The target was a bacterial HD domain-containing protein.

Target sequence: MTLERAIAIAAEAHAGQKDRAGAPYILHPIRLMIQMDSENAMMAAVLHDVVENSVWTLDDLRKEGFSNEVLNAVDSLTHRDKEGEDYWDYIQRTKSDPIAIKVKLADLEDNLNPDRLNEVTEKDEKRFDRYRKAQEMLL

Starting nanobody, numbered sequentially along the chain like the target: QVQLVESGGGLVQAGGSLRLSCAASGFTVSEIQMAWYRQAPGKEREWVAAISGLIGTTKYADSVKGRFTISRDNAKNTVYLQMNSLKPEDTAVYYCYVFNAGGYWGQGTQVTVSA

Co-folded model of the target and the binder:
């Protein structure tokens, strides 16, 4: 299974999606991917929100032929918010996978960049506080 | 400004059919993935069907495959769920969902299937 295929899946899954600043959402997983130091970590980073933010499932990714190392990292990085998973339980799960923790730290740093927002609201500040606490748990 | 308005729910006898509609505003339904979820009393919300934004590929949960069809009408900016061969187990509040930043739910429409 190739990095190019992982990028293609992410691009398809995130088509039309925008981040909180109105930019194409696909740019976020691409920025994370570029920061990783192995091909498996790059695949996990670019795919990290595919299951969470699209109709793709872990079983769909398994059928594509991604390694267990990549699949386990993506599983650890998938917050099951729609199913009611507690955010802190989710962060605790990411600590157990060495690829997931690297990707999640990069994810949190990217999400904490206020330069992508026109204005920082009170909701944004509360979200940033949660992200900073998550960083502390993972460092 | 994203808004999702579901309609078409109601009471139907087992074996019957219903068509649910999800009228969307604030985005274009052909550009982004959308899905139907449902929640029965006392159960967690579960995924039912989805349609990809770019290609229009459809996917279904095993429990509804062959009975339900998701489709869209791009001119009306609307997504549909055609539900055939309904069973009492399909009784739930049905929610339209769009995979936009943070996600957005409609208010839901009740479907009740009587024996």
């Amino acid at each position: 299974m190739t990095l190019e295929r992982a990028i293609a899946i992410a691009a398809e899954a995130h088509a039309g999606q925008k981040d909180r600043a109105g930019a194409p959402y696909i740019l976020h997983p691409i920025r994370l991917m570029i920061q990783m130091d192995s091909e498996n970590a790059m695949m996990a980073a670019v795919l990290h929100d595919v299951v969470e933010n699209s109709v793709w499932t872990l079983d769909d990714l398994r059928k594509e032929g991604f390694s267990n190392e990549v699949l386990n990292a993506v599983d650890s990085l998938t917050h099951r918010d729609k199913e009611g998973e507690d955010y802190w339980d989710y962060i605790q799960r990411t600590k157990s996978d060495p690829i997931a923790i690297k990707v999640k730290l990069a994810d949190l740093e990217d999400n904490l960049n206020p330069d992508r927002l026109n204005e920082v609201t009170e909701k944004d500040e509360k979200r940033f506080d949660r992200y900073r606490k998550a960083q502390e748990m993972l460092l | 400004q994203v808004q999702l308005v579901e309609s078409g729910g109601g009471l139907v006898q087992a074996g019957g059919s219903l068509r649910l509609s999800c009228a969307a505003s604030g985005f274009t339904v052909s550009e982004i993935q959308m899905a139907w979820y449902r929640q029965a009393p006392g159960k967690e919300r579960e995924w039912v069907a989805a349609i990809s934004g770019l290609i229009g590929t459809t996917k279904y949960a095993d429990s509804v495959k062959g009975r339900f069809t998701i489709s869209r009408d791009n001119a009306k900016n609307t997504v549909y769920l055609q539900m055939n061969s309904l069973k009492p187990e399909d009784t739930a509040v049905y929610y339209c969902y769009v995979f936009n930043a943070g996600g957005y739910w409609g208010q839901g429409t009740q479907v009740t299937v009587s024996a």

All structures and binding effects described here were inferred by computation, and none was measured.

## Candidate 1: F99K

The substitution F99K, in the binder's CDR3 loop, was computed to be unfavorable. Phe99 had rested against Asn53, Ser54 and Val55 of the target while its backbone formed a hydrogen bond with Gln17. With lysine there, the binder could not be placed reliably on the target. A flexible, charged chain was probably a poor replacement for a broad aromatic face. The starting design remained the incumbent, the best design so far.

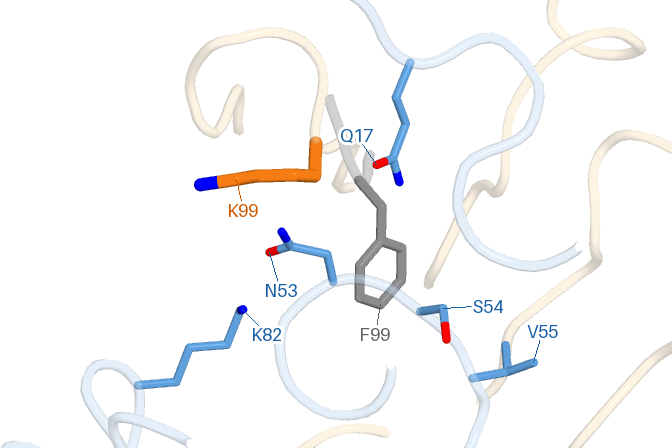
F99K near target residues Gln17, Asn53, Ser54, Val55 and Lys82, with the old side chain in gray, the new one in orange and the target's residues in blue. Throughout, dashed lines are the polar contacts of just the one model drawn; the description keeps to bonds found in a majority of the models.

## Candidate 2: Y97W

Computed binding went up with Y97W, also in CDR3. Tyr97 had leaned on the target's Lys82, and tryptophan kept that contact while extending to Asn53 and Ser54. The larger ring system plausibly helped by spanning the helix and loop that carry these residues.

Neighboring binder residues adjusted as well. Tyr37 gained a hydrogen bond to Lys82, and Phe99 settled against the target's Gln17 and Tyr25 while giving up its backbone hydrogen bond. Phe99 and Gln33 both lost contact with Ser54. This candidate became the incumbent.

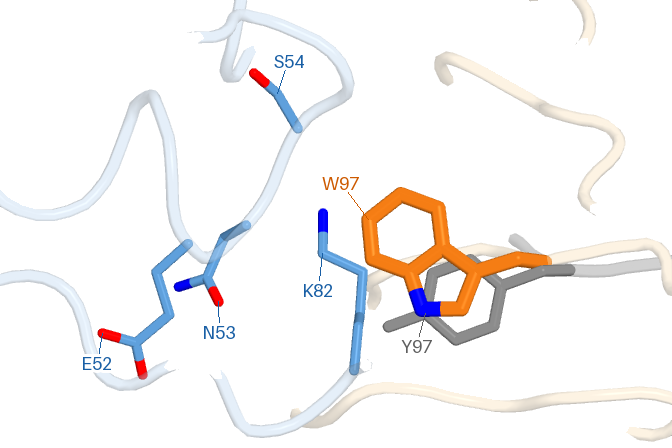
Y97W, shown with target residues Glu52, Asn53, Ser54 and Lys82.

## Candidate 3: F99A

Trimming CDR3 with F99A was computed to be strongly unfavorable. In the incumbent, the phenyl ring lay against the target's Gln17, Tyr25 and Asn53, and the alanine version yielded no trustworthy model of the complex. A methyl group is nonpolar but presumably far too small to cover the same surface. Phe99 stayed.

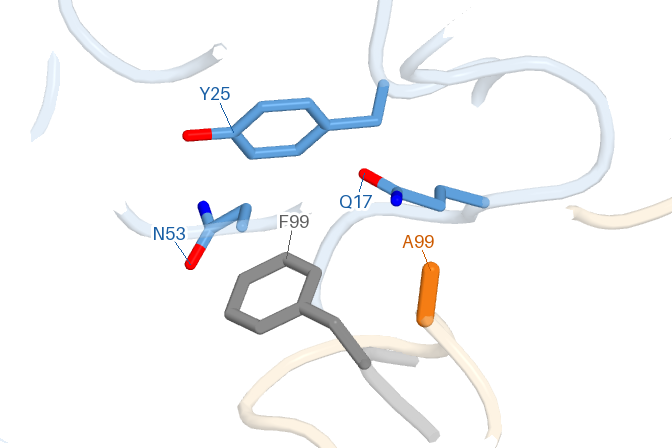
F99A beside Gln17, Tyr25 and Asn53 of the target.

## Candidate 4: N100Y

At the next CDR3 position, N100Y raised computed binding. Asn100 had formed a hydrogen bond with the backbone of the target's Lys18. Tyr100 bonded to that backbone through its own main chain and also lay against the residue, while the binder's Ala101 lost its backbone bond to Lys18. An aromatic ring can cover the hydrocarbon stretch of a lysine, which may explain the gain. Tyr100 joined Trp97 in the incumbent.

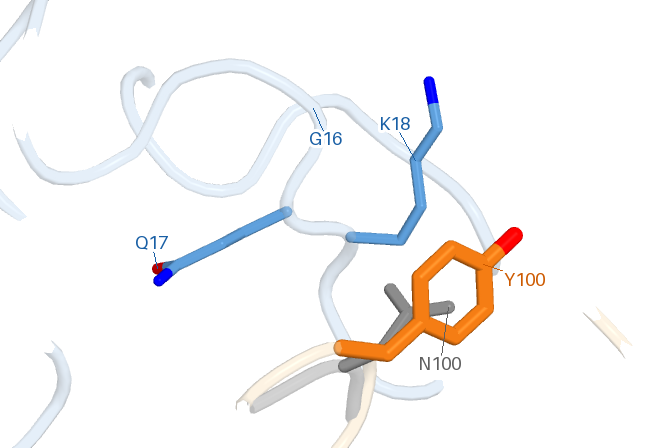
N100Y with the target's Gly16, Gln17 and Lys18.

## Candidate 5: W97Y

Computed binding fell sharply with W97Y, which restored the original CDR3 residue. Trp97 had contacted the target's Asn53, Ser54 and Lys82, and without it the binder's placement became uncertain. The result supported the inference that the wider reach of tryptophan mattered, although the contacts did not explain why tyrosine cost so much once Tyr100 was present. The incumbent kept Trp97.

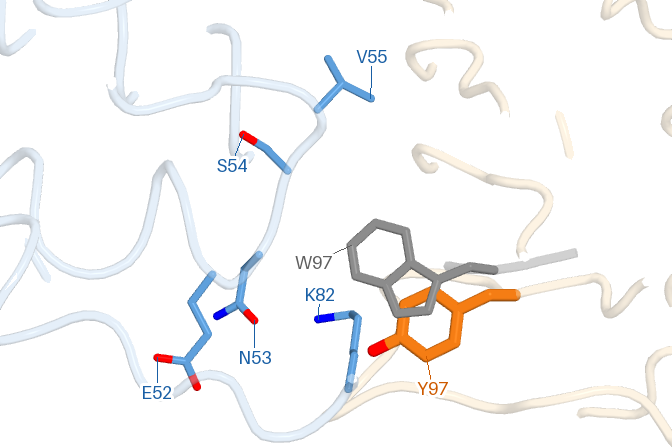
W97Y alongside target residues Glu52, Asn53, Ser54, Val55 and Lys82.

## Candidate 6: F99S

The CDR3 substitution F99S was computed to be highly unfavorable. It removed the ring that met the target's Gln17, Tyr25 and Asn53, and no dependable binding arrangement emerged. Serine can form hydrogen bonds with amides such as glutamine and asparagine, yet it failed as alanine had. The site appeared to need a substantial nonpolar surface, and the incumbent was unchanged.

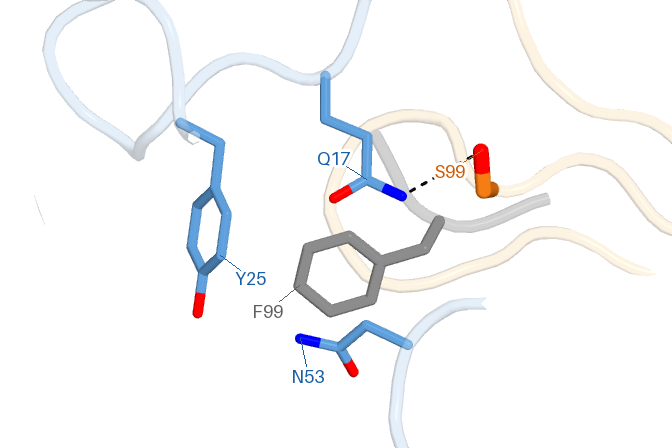
F99S and the target residues Gln17, Tyr25 and Asn53.

## Candidate 7: I32V

In CDR1, I32V left computed binding about level. Isoleucine and valine both sat against the target's Gly16 and Gln17. Both are branched hydrophobic residues, and isoleucine's extra carbon apparently added little against this loop. The incumbent retained Ile32.

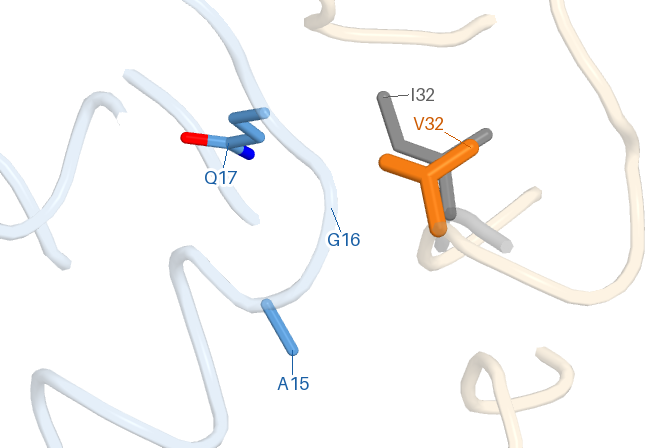
I32V next to Ala15, Gly16 and Gln17 of the target.

## Candidate 8: Q33E

Introducing a negative charge into CDR1 with Q33E was computed to be favorable. Gln33 had touched the target's Val55 and formed a hydrogen bond with its backbone. Glutamate preserved these interactions and added contact with Ser54, while the binder's Leu54, in CDR2, came against the target's Glu12. A carboxylate is a strong acceptor for a backbone NH, so a better hydrogen bond was one possible reason, and closer packing was another. Glu33 was carried forward.

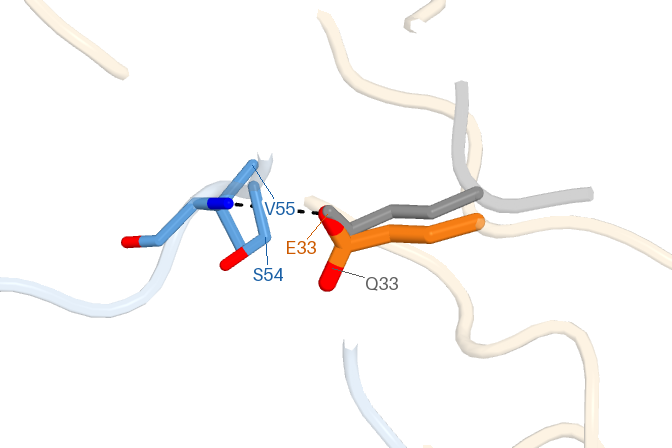
Q33E with Ser54 and Val55 of the target.

## Candidate 9: G103K

The CDR3 substitution G103K was computed to be roughly neutral. Gly103 had made no lasting contact, whereas lysine reached the target's Glu52 and Asp81 and formed salt bridges with them. Meanwhile, the binder's Leu54 lost its contact with Glu12. Surface salt bridges often yield little net benefit, because the charges must shed water and a flexible side chain must become ordered, and that may have applied here. The incumbent stood.

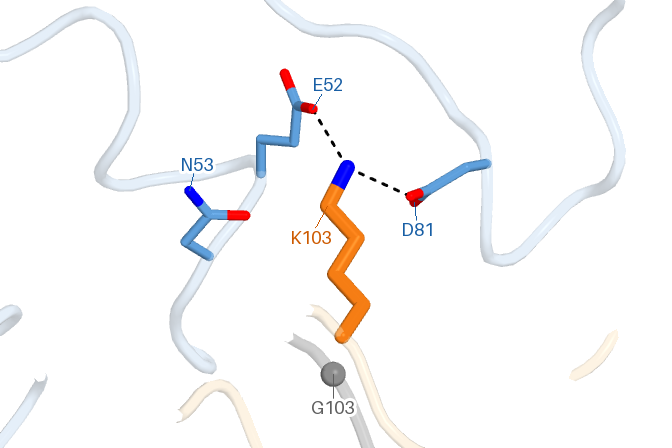
G103K near the target's Glu52, Asn53 and Asp81.

## Candidate 10: A35L and G103K

When A35L in CDR1 was combined with G103K in CDR3, computed binding went up. Ala35 had only grazed the target's Val55, while leucine made a fuller hydrophobic contact with it. Lys103 again paired with the target's Glu52 and Asp81. Elsewhere, the binder's Glu44 gained contact with Glu83 and its Lys59 with Val55, while its Leu54 parted from Glu12 and its Trp97 from Ser54.

Because G103K alone had changed little on the same incumbent, the comparison pointed to Leu35, perhaps filling space beside Val55. Leucine was never tried alone, however, so it might have needed the lysine. Both substitutions entered the incumbent.

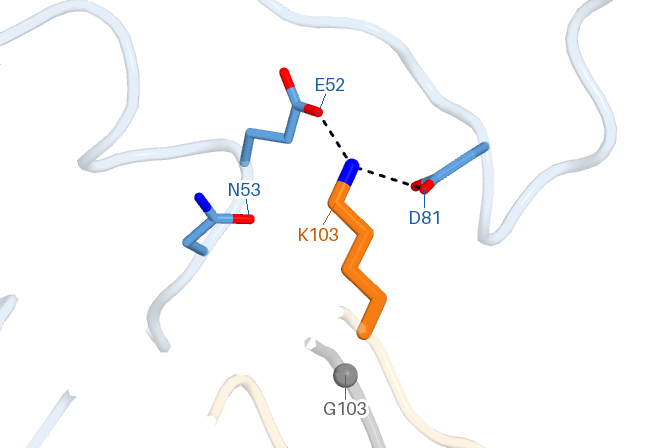
The G103K substitution of this pair, drawn with target residues Glu52, Asn53 and Asp81.

## Candidate 11: E31P

Computed binding went down with E31P in CDR1. Glutamate and proline alike only brushed the target's Ala15 and Gly16, so direct contact hardly changed. However, the binder's Ile32 lost contact with Gln17, and its Glu44 with Glu83. Proline restricts the backbone and lacks an amide hydrogen, so it may have disturbed the loop that positioned Ile32. Glu31 was kept.

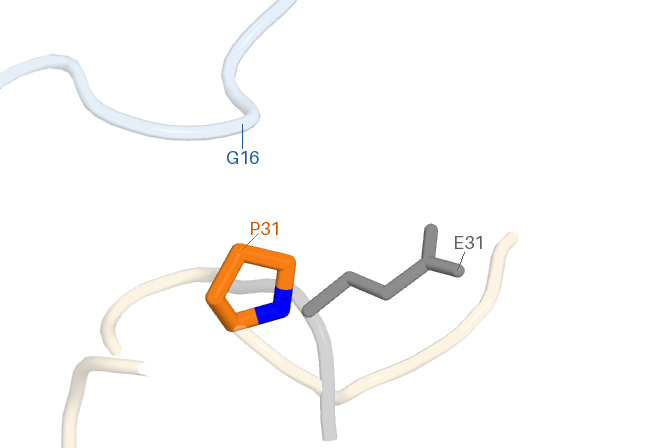
E31P beside the target's Gly16.

## Candidate 12: A101S

A101S, in CDR3, made no appreciable difference to computed binding. In the incumbent, the main-chain hydrogen bond to the target's Lys18 had returned to Ala101. Serine only skimmed Lys18, Asp19 and Arg20, and the bond passed to the binder's Tyr100. Such an exchange between neighbors would be expected to cost little, and the new hydroxyl found no steady partner on the target. Ala101 remained.

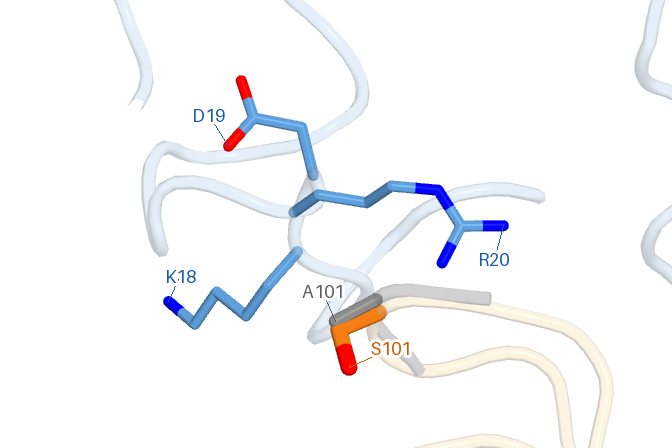
A101S with target residues Lys18, Asp19 and Arg20.

## Candidate 13: I32V

Tried again in CDR1, now alongside Glu33, Leu35 and Lys103, I32V was computed to be favorable. Valine met the target's Gly16 and Gln17 just as isoleucine had, so the contacts did not explain the gain. The smaller side chain may have suited the altered surroundings, but the earlier neutral result argued against a general preference for valine. Val32 passed into the incumbent.

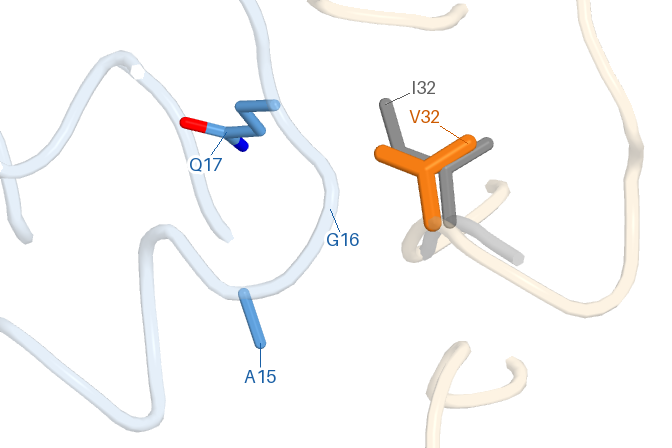
I32V shown with the target's Ala15, Gly16 and Gln17.

## Candidate 14: Y100R

The CDR3 substitution Y100R lowered computed binding. Tyr100 had lain against the target's Lys18. Arginine kept that contact, touched Gln17 and added a hydrogen bond to the backbone of Gly16, so a more extensive set of contacts accompanied a poorer prediction. Placing a positive charge beside Lys18, and giving up the aromatic ring, plausibly outweighed the additions. The incumbent kept Tyr100.

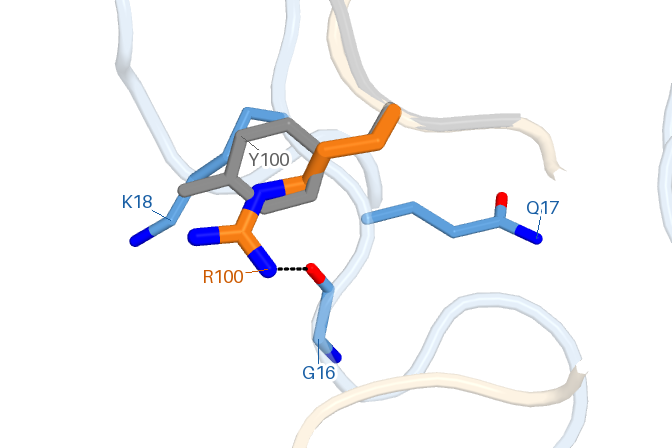
Y100R near Gly16, Gln17 and Lys18 of the target.

## Candidate 15: L35W

With L35W in CDR1, computed binding dropped steeply. Leu35 by then touched the target's Ser54 and Val55 only lightly, whereas tryptophan pressed against them and reached Lys82. The binder gained hydrogen bonds from Tyr37 to Glu83 and from Lys59 to the Val55 backbone, and its Arg45 met Lys82. However, its Trp47 and Ala50 lost Val55, and its Trp97 lost Asn53. The bulky ring probably overfilled a space that accommodated leucine, displacing established contacts. Leu35 was retained.

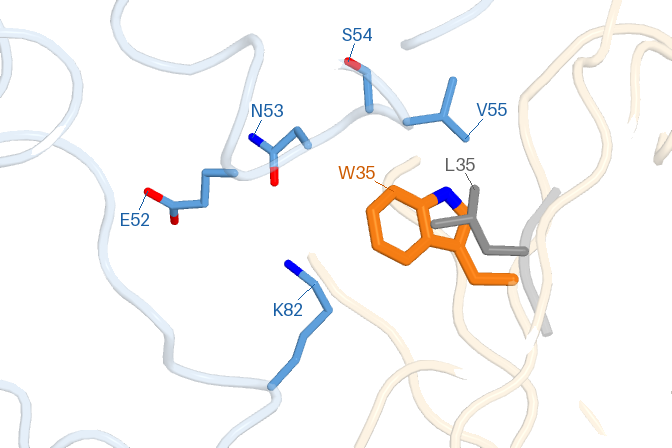
L35W among target residues Glu52, Asn53, Ser54, Val55 and Lys82.

## Candidate 16: F99L

F99L, in CDR3, was computed to be unfavorable. Leucine contacted the same target residues as phenylalanine: Gln17, Tyr25 and Asn53. The binder's Lys103 gained a hydrogen bond to Asn53 but no longer lay snugly against Glu52 and Asp81. Unlike lysine, alanine or serine, leucine preserved a credible complex, suggesting that hydrophobic bulk supplied part of what the site needed and a flat aromatic face supplied more. Phe99 stayed in the incumbent.

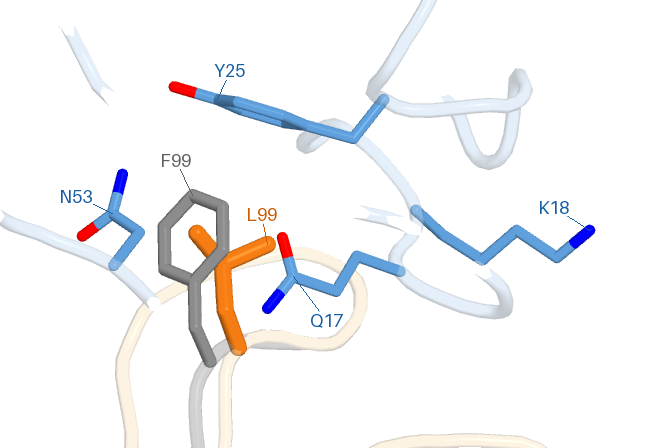
F99L with the target's Gln17, Lys18, Tyr25 and Asn53.

## The final design and what the target favored

The best design overall was candidate 13, carrying I32V, Q33E, A35L, Y97W, N100Y and G103K. Its computed binding was far above that of the starting nanobody, and its interface was predicted with confidence.

Final sequence: QVQLVESGGGLVQAGGSLRLSCAASGFTVSEVEMLWYRQAPGKEREWVAAISGLIGTTKYADSVKGRFTISRDNAKNTVYLQMNSLKPEDTAVYYCWVFYAGKYWGQGTQVTVSA

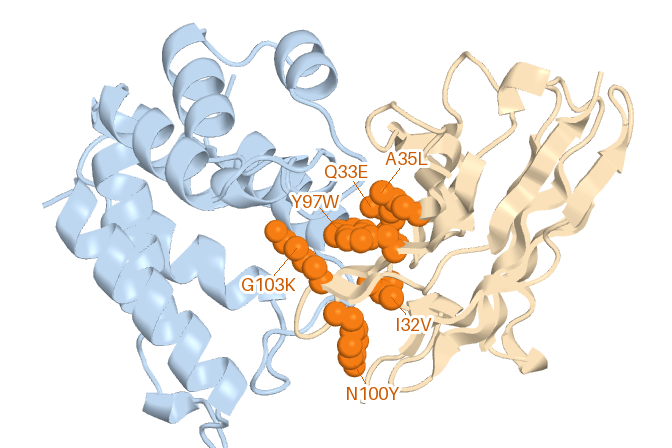
The whole final complex, with the target in pale blue, the binder in pale orange and the side chains that differ from the start as orange spheres.

The predictions favored an aromatic core in CDR3: Trp97 spanning the target's Asn53 and Lys82, Phe99 against Gln17, Tyr25 and Asn53, and Tyr100 along Lys18. A backbone hydrogen bond to Lys18 could come from binder position 100 or 101. The framework residues Tyr37 and Trp105 also met Lys82, although neither was varied.

Around the target's Val55, the predictions favored glutamate at binder position 33 to bond with the backbone and a medium-sized hydrophobic residue at position 35. The binder's Trp47, Ala50 and Lys59 completed this patch, with Lys59 also forming a salt bridge to Asp60. A branched hydrophobic residue at position 32 suited the target's Gly16 and Gln17, with valine preferred only in the later background. Lys103 complemented Glu52 and Asp81 but brought no computed gain by itself.

The predictions argued against replacing Phe99 with a small, charged or aliphatic residue, and against tyrosine at position 97, arginine at 100, proline at 31 and tryptophan at 35. On this target, they favored side chains that fitted the available surface while leaving the aromatic core and the packing around Val55 intact.